# Fitting a nanobody to a bacterial virulence factor domain-containing protein

The surface this nanobody covers on its target, a bacterial virulence factor domain-containing protein, has two kinds of chemistry. A helix presents a row of acidic side chains, while neighbouring strands, a loop and another helical stretch offer hydrophobic groups and a few basic ones.

Target sequence: MAELTVIRWRDIPAQVTAKEGRTTARRLLPDRFQEAIDEAALRAGLFGTDDYLAEWQRDTKPCGDDLEAAVEEEATRIDTAYPVDVLETLARAGGLREGTPA

Starting nanobody: QLQLQESGPGLVKPSETLSLTCTVSGGSIDDIGARNGWIRQPPGKGLEWIGHIHYSGTLYYNPSLENRVTISVDTSKNQFSLKLSSVTAADTAVYYCARFTFSFLGDSISYLDYRGQGTLVTVSS

Co-folded model of the target and the binder:
Amino acid sequence: MAELTVIRWRDIPAQVTAKEGRTTARRLLPDRFQEAIDEAALRAGLFGTDDYLAEWQRDTKPCGDDLEAAVEEEATRIDTAYPVDVLETLARAGGLREGTPA
Amino acid sequence: QLQLQESGPGLVKPSETLSLTCTVSGGSIDDIGARNGWIRQPPGKGLEWIGHIHYSGTLYYNPSLENRVTISVDTSKNQFSLKLSSVTAADTAVYYCARFTFSFLGDSISYLDYRGQGTLVTVSS
């Protein structure tokens, strides 16, 4: 019933949202994520093209009833999993993890 | 409500520097998520992205122009600017200042794109 969504540009996360009916909780990830997205888009040559907007994606899964706890837990997991050097590697690869073509 | 207005000379001599200023009203140039920058359209051609500044201060330039382009910000005047050095006739174009922001509402993504009215800059002797 409750669902958690990670919003990302290609493979770079930007926001975590949890939703049940009309109730939502959300958390924007730290600024380094937004900066990595811009660097990735530059390296991929997508600025000034329609494809820049088209690369935004959503990953959705079920979550528990406590929406605030769900977003906090997932945001903390993402924050820990994506230190600066991981984000820099993703950005240099145009926002694509190794082996992520389709 | 948010508006962008270009200002600067409409005629520039070859080899000199093109200089334009964008004044933003109805919003702040350093609002979280904002990217402010410049695009141009040469006569009879498509739009070309020149560069932008992320609200965090990081600059991004079109690689084909990066040796000649500088974008700067004056937050106290709510203005940002373009300088393009060593211009030639190929740089004749309508120049637009532009701003875009990604906005997240729940699990929805919206892309807000604002542009000035444009100013023709002619490079001519």
């Amino acid at each position: 019933m409750a669902e958690l969504t990670v919003i990302r540009w290609r493979d770079i996360p930007a926001q975590v949202t949890a939703k049940e009916g009309r109730t939502t909780a959300r958390r924007l990830l730290p600024d380094r994520f937004q900066e990595a997205i811009d660097e990735a888009a530059l390296r991929a040559g997508l600025f000034g093209t329609d494809d820049y907007l088209a690369e935004w994606q959503r990953d959705t899964k079920p979550c528990g009833d406590d929406l605030e706890a769900a977003v906090e837990e997932e945001a903390t997991r993402i924050d820990t999993a994506y230190p600066v050097d991981v984000l820099e590697t993703l950005a240099r690869a145009g926002g694509l993890r190794e082996g992520t073509p389709a | 409500q948010l508006q962008l207005q270009e200002s600067g000379p409409g005629l520039v001599k070859p080899s000199e520097t093109l200089s334009l200023t964008c004044t933003v009203s109805g919003g702040s140039i350093d609002d979280i998520g904002a990217r402010n920058g410049w695009i141009r359209q040469p006569p009879g051609k498509g739009l070309e992205w020149i560069g932008h500044i992320h609200y965090s201060g990081t600059l991004y330039y079109n690689p084909s122009l990066e040796n000649r382009v500088t974008i700067s910000v004056d937050t106290s005047k709510n203005q940002f600017s373009l300088k393009l050095s060593s211009v030639t006739a190929a740089d004749t174009a309508v120049y637009y200042c532009a701003r875009f922001t990604f906005s997240f509402l729940g699990d929805s993504i919206s892309y807000l794109d604002y542009r000035g009215q444009g100013t023709l800059v002619t490079v001519s002797s």

All structures and effects described here are model predictions, untested by experiment. Numbering runs sequentially along each chain, without an antibody scheme.

At the start, the binder's CDR1 and CDR2 loops face the acidic helix, and CDR3 lies against the strands and target Tyr52. Each mutant is made from, and compared with, the current lead, initially this starting nanobody.

## 1. Y111R

With Y111R in CDR3, the modelled interface deteriorates sharply. Binder Tyr111 rests against target Tyr52 and Leu53, a hydrophobic pair that probably suits a ring better than a charge. The mutant cannot be placed reliably and is dropped.

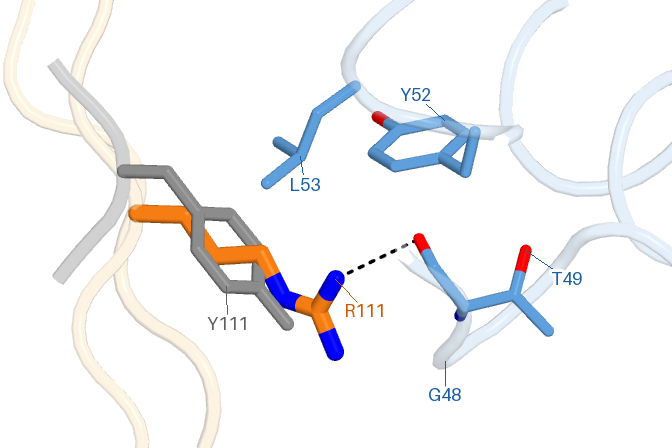
Y111R near target Tyr52 and Leu53, with the old side chain gray, the new one orange and target residues blue. These views use one predicted model apiece and draw its polar contacts as dashes; the text follows the consensus of the predictions, so the two can differ.

## 2. Y60A

The CDR2 mutant Y60A is less likely to bind, by the model. Binder Tyr60 hydrogen-bonds to the backbone of target Glu35 and lies against Asp38 and Glu39. Alanine leaves the pose uncertain, perhaps because nothing compensates for the missing ring.

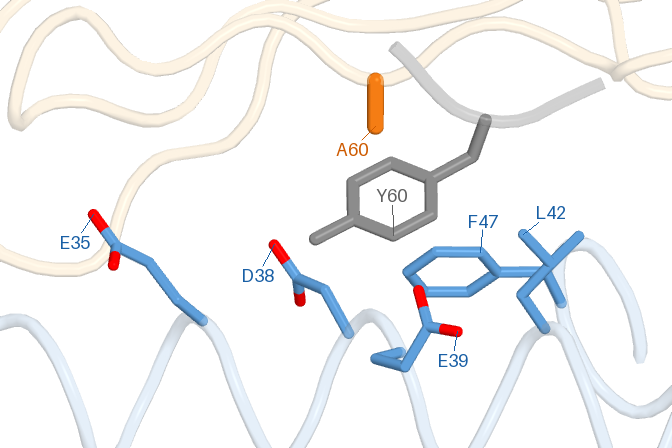
Y60A beside target Glu35, Asp38 and Glu39.

## 3. H54S, Y55H and Y60T

When H54S, Y55H and Y60T are combined, the modelled interface deteriorates. In CDR2, His54 only grazes the helix, but Tyr55 and Tyr60 hydrogen-bond to target Asp31 and Glu35, respectively. No dependable pose emerges, and the edits cannot be judged separately.

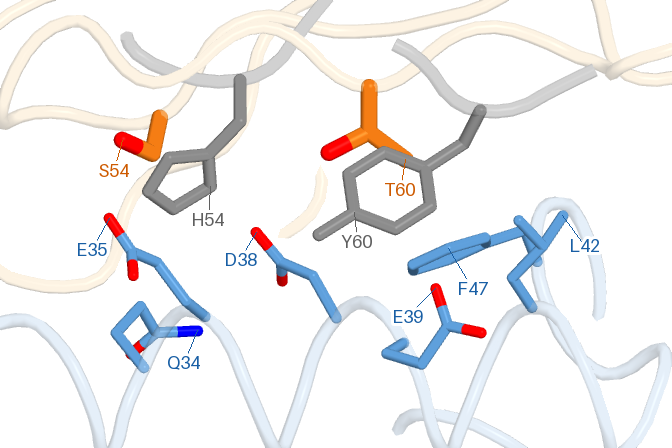
Y60T and H54S near target Gln34, Glu35 and Asp38.

## 4. R35T and F104L

Together, R35T and F104L make binding far less likely, by the model. Arg35 in CDR1 forms a salt bridge with target Asp38 and a hydrogen bond to Gln34; Phe104 in CDR3 touches target Ile7, Gln15 and Trp56. Losing the charge, the ring or both could explain why no clear pose remains.

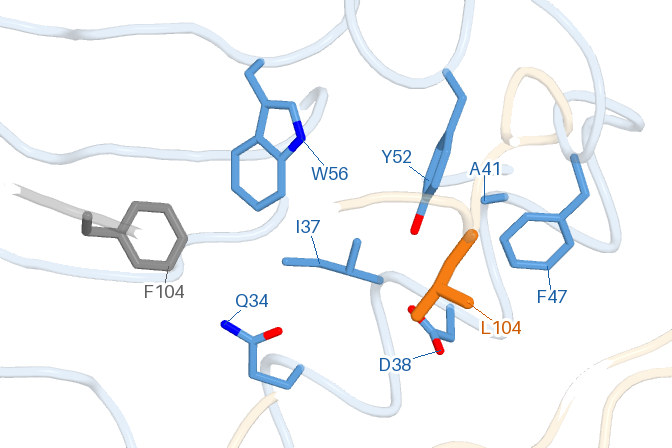
F104L, with the mutant laid onto the earlier pose, shown with target Gln34, Asp38, Tyr52 and Trp56.

## 5. H52V and F102M

H52V with F102M leaves predicted binding about the same. In CDR2, Val52 gives up histidine's hydrogen bond to target Asp38 but still touches Phe47. In CDR3, Met102 keeps contact with target Tyr52 and Trp56. New contacts from binder His54, Thr58 and Tyr60 to target Glu35 may offset the loss. Neither edit is kept.

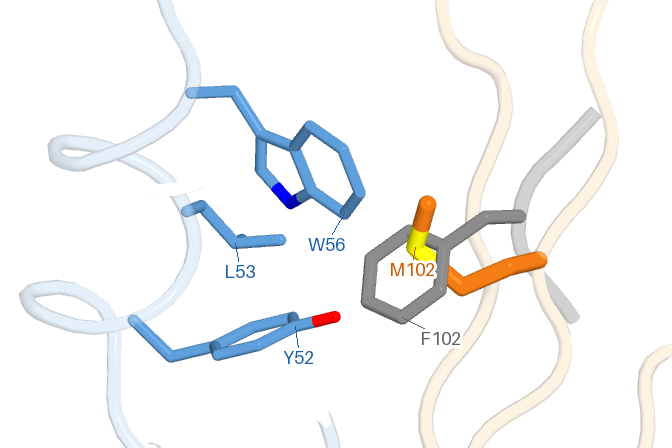
F102M beside target Tyr52, Leu53 and Trp56.

## 6. F102E

The modelled interface deteriorates with F102E. Binder Phe102 sits against target Tyr52 and Trp56, where a carboxylate would probably shed water without finding a countercharge. The mutant has no trustworthy placement.

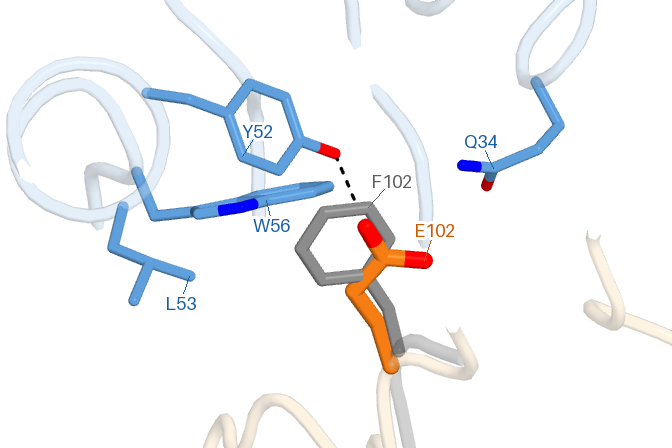
F102E near target Tyr52 and Trp56.

## 7. Y60T, F102N and Y111R

The mutant carrying Y60T, F102N and Y111R is less likely to bind, by the model. It removes binder rings that meet the acidic helix and the patch around target Tyr52, and its pose is unresolved. The decline is smaller than for Y111R alone, so the effects do not simply add.

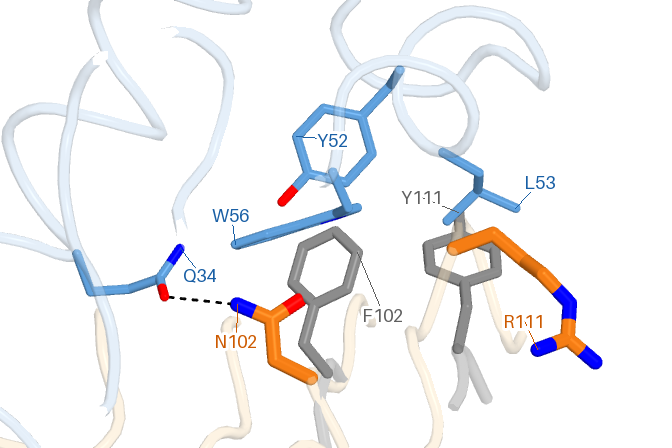
F102N and Y111R near target Tyr52, Leu53 and Trp56.

## 8. S56D, Y60W and G106E

With S56D, Y60W and G106E, the modelled interface deteriorates. Binder Ser56 hydrogen-bonds to target Glu35, which an aspartate might repel. Tryptophan adds bulk against the helix, while Gly106 in CDR3 has no stable contact to lose. Without a reliable pose, the cause stays open.

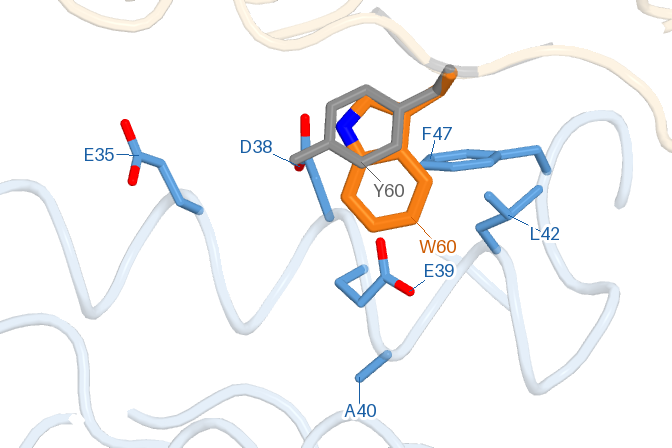
Y60W, with the mutant laid onto the earlier pose, near target Glu35, Asp38 and Glu39.

## 9. F102L

The F102L mutant is about as likely to bind as the current lead, by the model. Binder Leu102 loses target Tyr52 but retains Trp56. Alongside the methionine and glutamate results, this suggests that hydrophobicity matters more here than aromaticity. Phenylalanine stays.

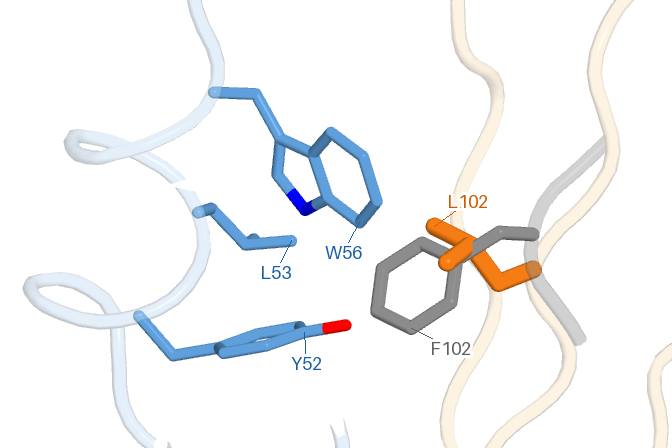
F102L beside target Tyr52, Leu53 and Trp56.

## 10. I109M

The modelled interface holds level with I109M in CDR3. Binder Ile109 touches target Ile7 and Trp56, whereas methionine reaches only Trp56. This hydrophobic swap appears tolerated but is not carried forward.

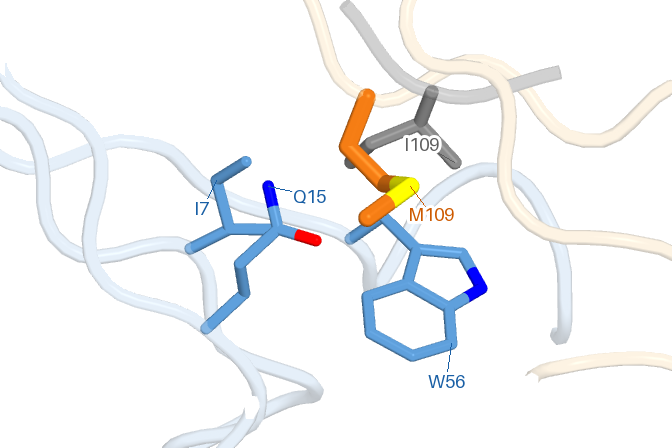
I109M near target Ile7, Gln15 and Trp56.

## 11. S56T, S103D and I109P

With S56T, S103D and I109P, the modelled interface improves, and this mutant becomes the current lead. In CDR2, Thr56 preserves the hydrogen bond to target Glu35 and adds packing against Asp31 and Glu35. In CDR3, Pro109 keeps target Ile7, leaves Trp56 and gains a backbone hydrogen bond to Arg58. Binder position 103 has no lasting contact before or after.

Elsewhere, binder Thr58 gains a hydrogen bond to target Glu35, while binder Arg35 loses its bond to target Gln34. Threonine's extra methyl and proline's rigidity may both help, but neither is tested alone.

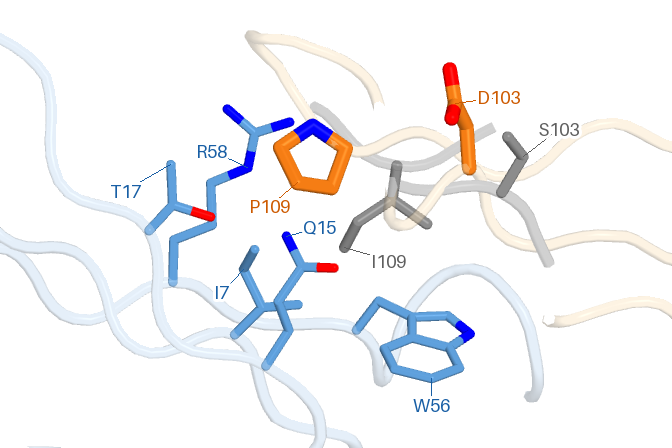
I109P and S103D with target Ile7, Trp56 and Arg58.

## 12. I32E

I32E in CDR1 leaves the predicted likelihood of binding essentially unchanged. Glutamate settles against target Leu28, which isoleucine only brushes, but binder Phe104 and Pro109 lose packing on the strands. These changes may cancel, and the edit is set aside.

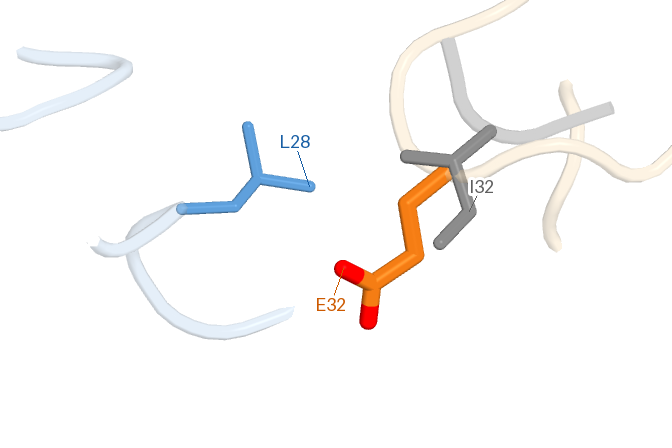
I32E beside target Leu28.

## 13. Y55H

On its own, Y55H makes binding less likely, by the model. Binder Tyr55 hydrogen-bonds to target Asp31 and leans on Gln34. Histidine scarcely reaches Asp31, suggesting that tyrosine's length and hydroxyl matter.

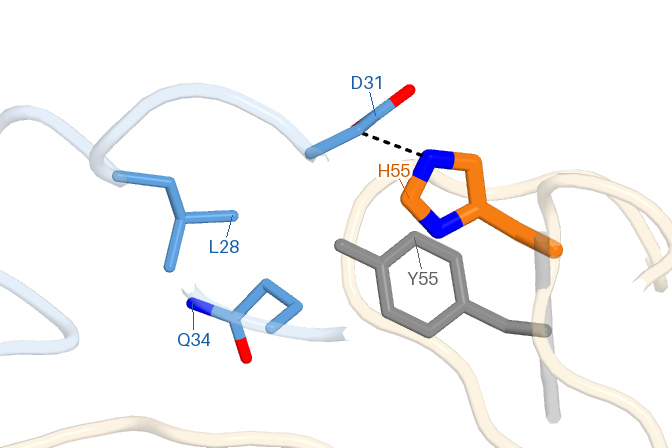
Y55H near target Leu28, Asp31 and Gln34.

## 14. D107L

The modelled interface deteriorates with D107L in CDR3. In the current lead, binder Asp107 forms a salt bridge with target Arg26; leucine merely skims target Ile7. The missing charge pair is a plausible cause, though binder Pro109 and Tyr111 also lose packing.

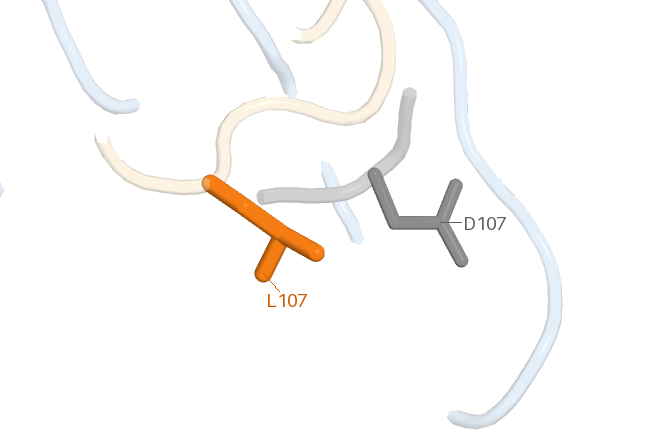
D107L, with the old binder laid onto the new pose and no target residue close enough to draw.

## 15. F104Y

F104Y makes little difference to predicted binding. Binder Phe104 now lies against target Gln15 and Leu28, whereas tyrosine makes only glancing contact with Gln15 and Arg26. Binder Phe102 picks up target Gln15, possibly compensating. The current lead stands.

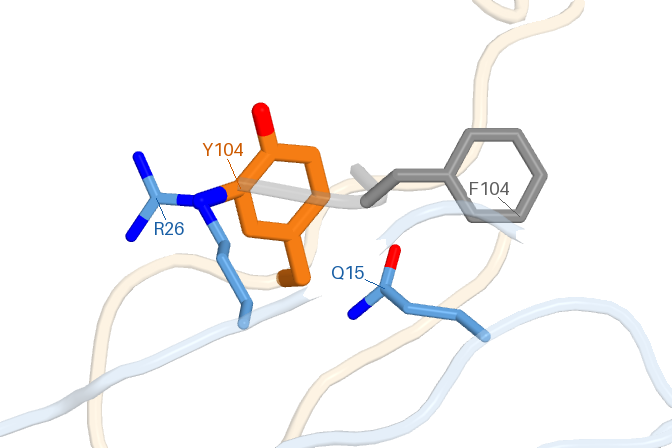
F104Y near target Gln15 and Arg26, with the old binder laid onto the new pose.

## 16. Y55I

By the model, the Y55I mutant is less likely to bind. Isoleucine cannot hydrogen-bond to target Asp31 and finds no steady partner. The pose shifts, binder Thr56 loses its bond to target Glu35, and binder Phe104 loses its strand contacts. Tyr55 therefore seems to help position the nanobody.

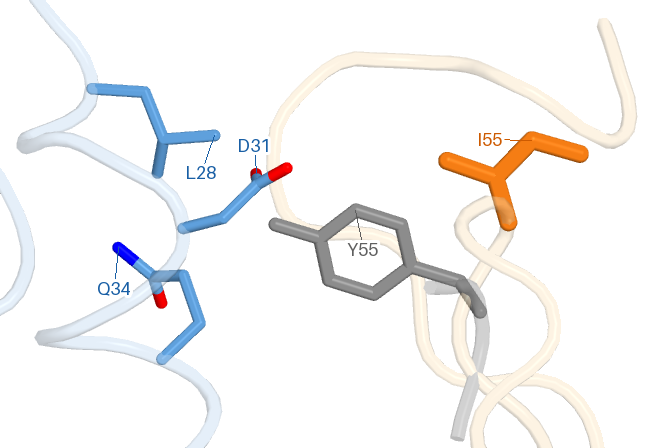
Y55I with target Leu28, Asp31 and Gln34.

## 17. H54L and Y60S

Pairing H54L with Y60S makes binding more likely, by the model, and both edits enter the current lead. Binder Leu54 gives up histidine's hydrogen bond to the backbone of target Gln34 but lies along Gln34, Glu35 and Asp38, whose carbon stems can offer nonpolar surface. Binder Ser60 trades tyrosine's helix contacts for target Phe47.

Binder Arg35 regains its bond to target Gln34, and framework Trp49 reaches target Gly48, although binder Pro63 and Tyr111 lose contacts. Since Y60A alone is unfavorable, a small residue at 60 may depend on its changed neighbours; the contributions cannot be separated.

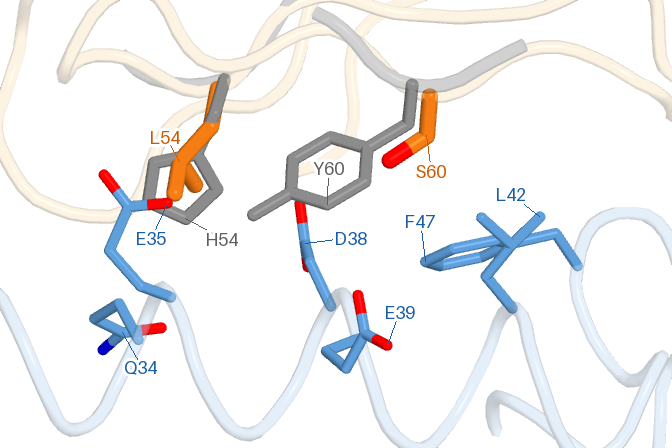
H54L and Y60S among target Gln34, Glu35, Asp38 and Phe47.

## 18. R35K

With R35K, the modelled interface deteriorates sharply. Lysine retains the salt bridge to target Asp38 and the hydrogen bond to Gln34, and even adds a bond to Tyr52. Binder Leu54 and Trp49 lose some packing, but the contacts do not readily explain so large a decline. Arginine stays.

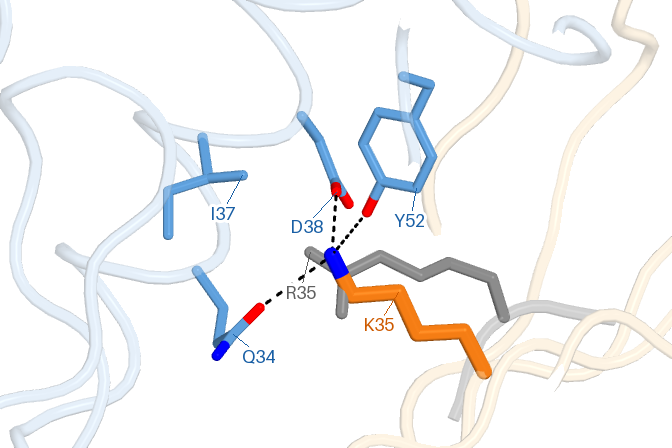
R35K near target Gln34, Asp38 and Tyr52.

## 19. T58K

With T58K in CDR2, the modelled interface improves, and the edit is kept. Binder Thr58 hydrogen-bonds to target Glu35; lysine instead stretches along Glu35, Asp38 and Glu39 and forms a salt bridge with Glu39. Its length and positive charge plausibly complement this acidic ridge.

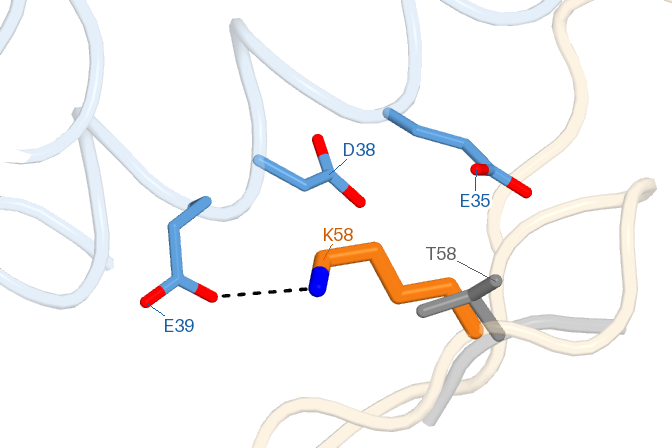
T58K beside target Glu35, Asp38 and Glu39.

## The resulting design

The best design is mutant 19, which carries H54L, S56T, T58K, Y60S, S103D and I109P. By the model, it is far more likely to bind than the starting nanobody, and its interface is predicted with confidence.

Final nanobody: QLQLQESGPGLVKPSETLSLTCTVSGGSIDDIGARNGWIRQPPGKGLEWIGHILYTGKLSYNPSLENRVTISVDTSKNQFSLKLSSVTAADTAVYYCARFTFDFLGDSPSYLDYRGQGTLVTVSS

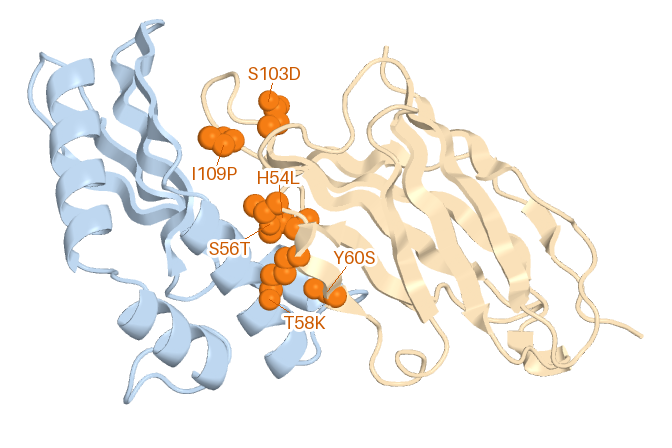
The final complex, with the target pale blue, the binder pale orange and side chains that differ from the start as orange spheres.

## What this target wants from a binder

Along the acidic helix, the predictions favor polar partners combined with close packing. Binder Arg35 and His52 meet target Asp38, binder Tyr55 meets target Asp31, binder Thr56 meets target Glu35, and binder Lys58 meets target Glu39. Leucine at 54 is favored together with serine at 60.

Beyond the acidic row, they favor hydrophobic cover: framework Trp49 over target Leu42 and Phe47, a nonpolar side chain at binder 102 against target Trp56, and binder Pro109 against target Ile7. Either phenylalanine or tyrosine serves at binder 104. Aspartate at binder 107 suits the basic strand residues, pairing with target Lys19 in the final design.

The predictions argue against replacing binder Arg35, even with lysine, shortening Tyr55, or making Asp107 hydrophobic. They also disfavor glutamate at 102 and arginine at 111, which in the starting pose would bring charge to the target's aromatic patch.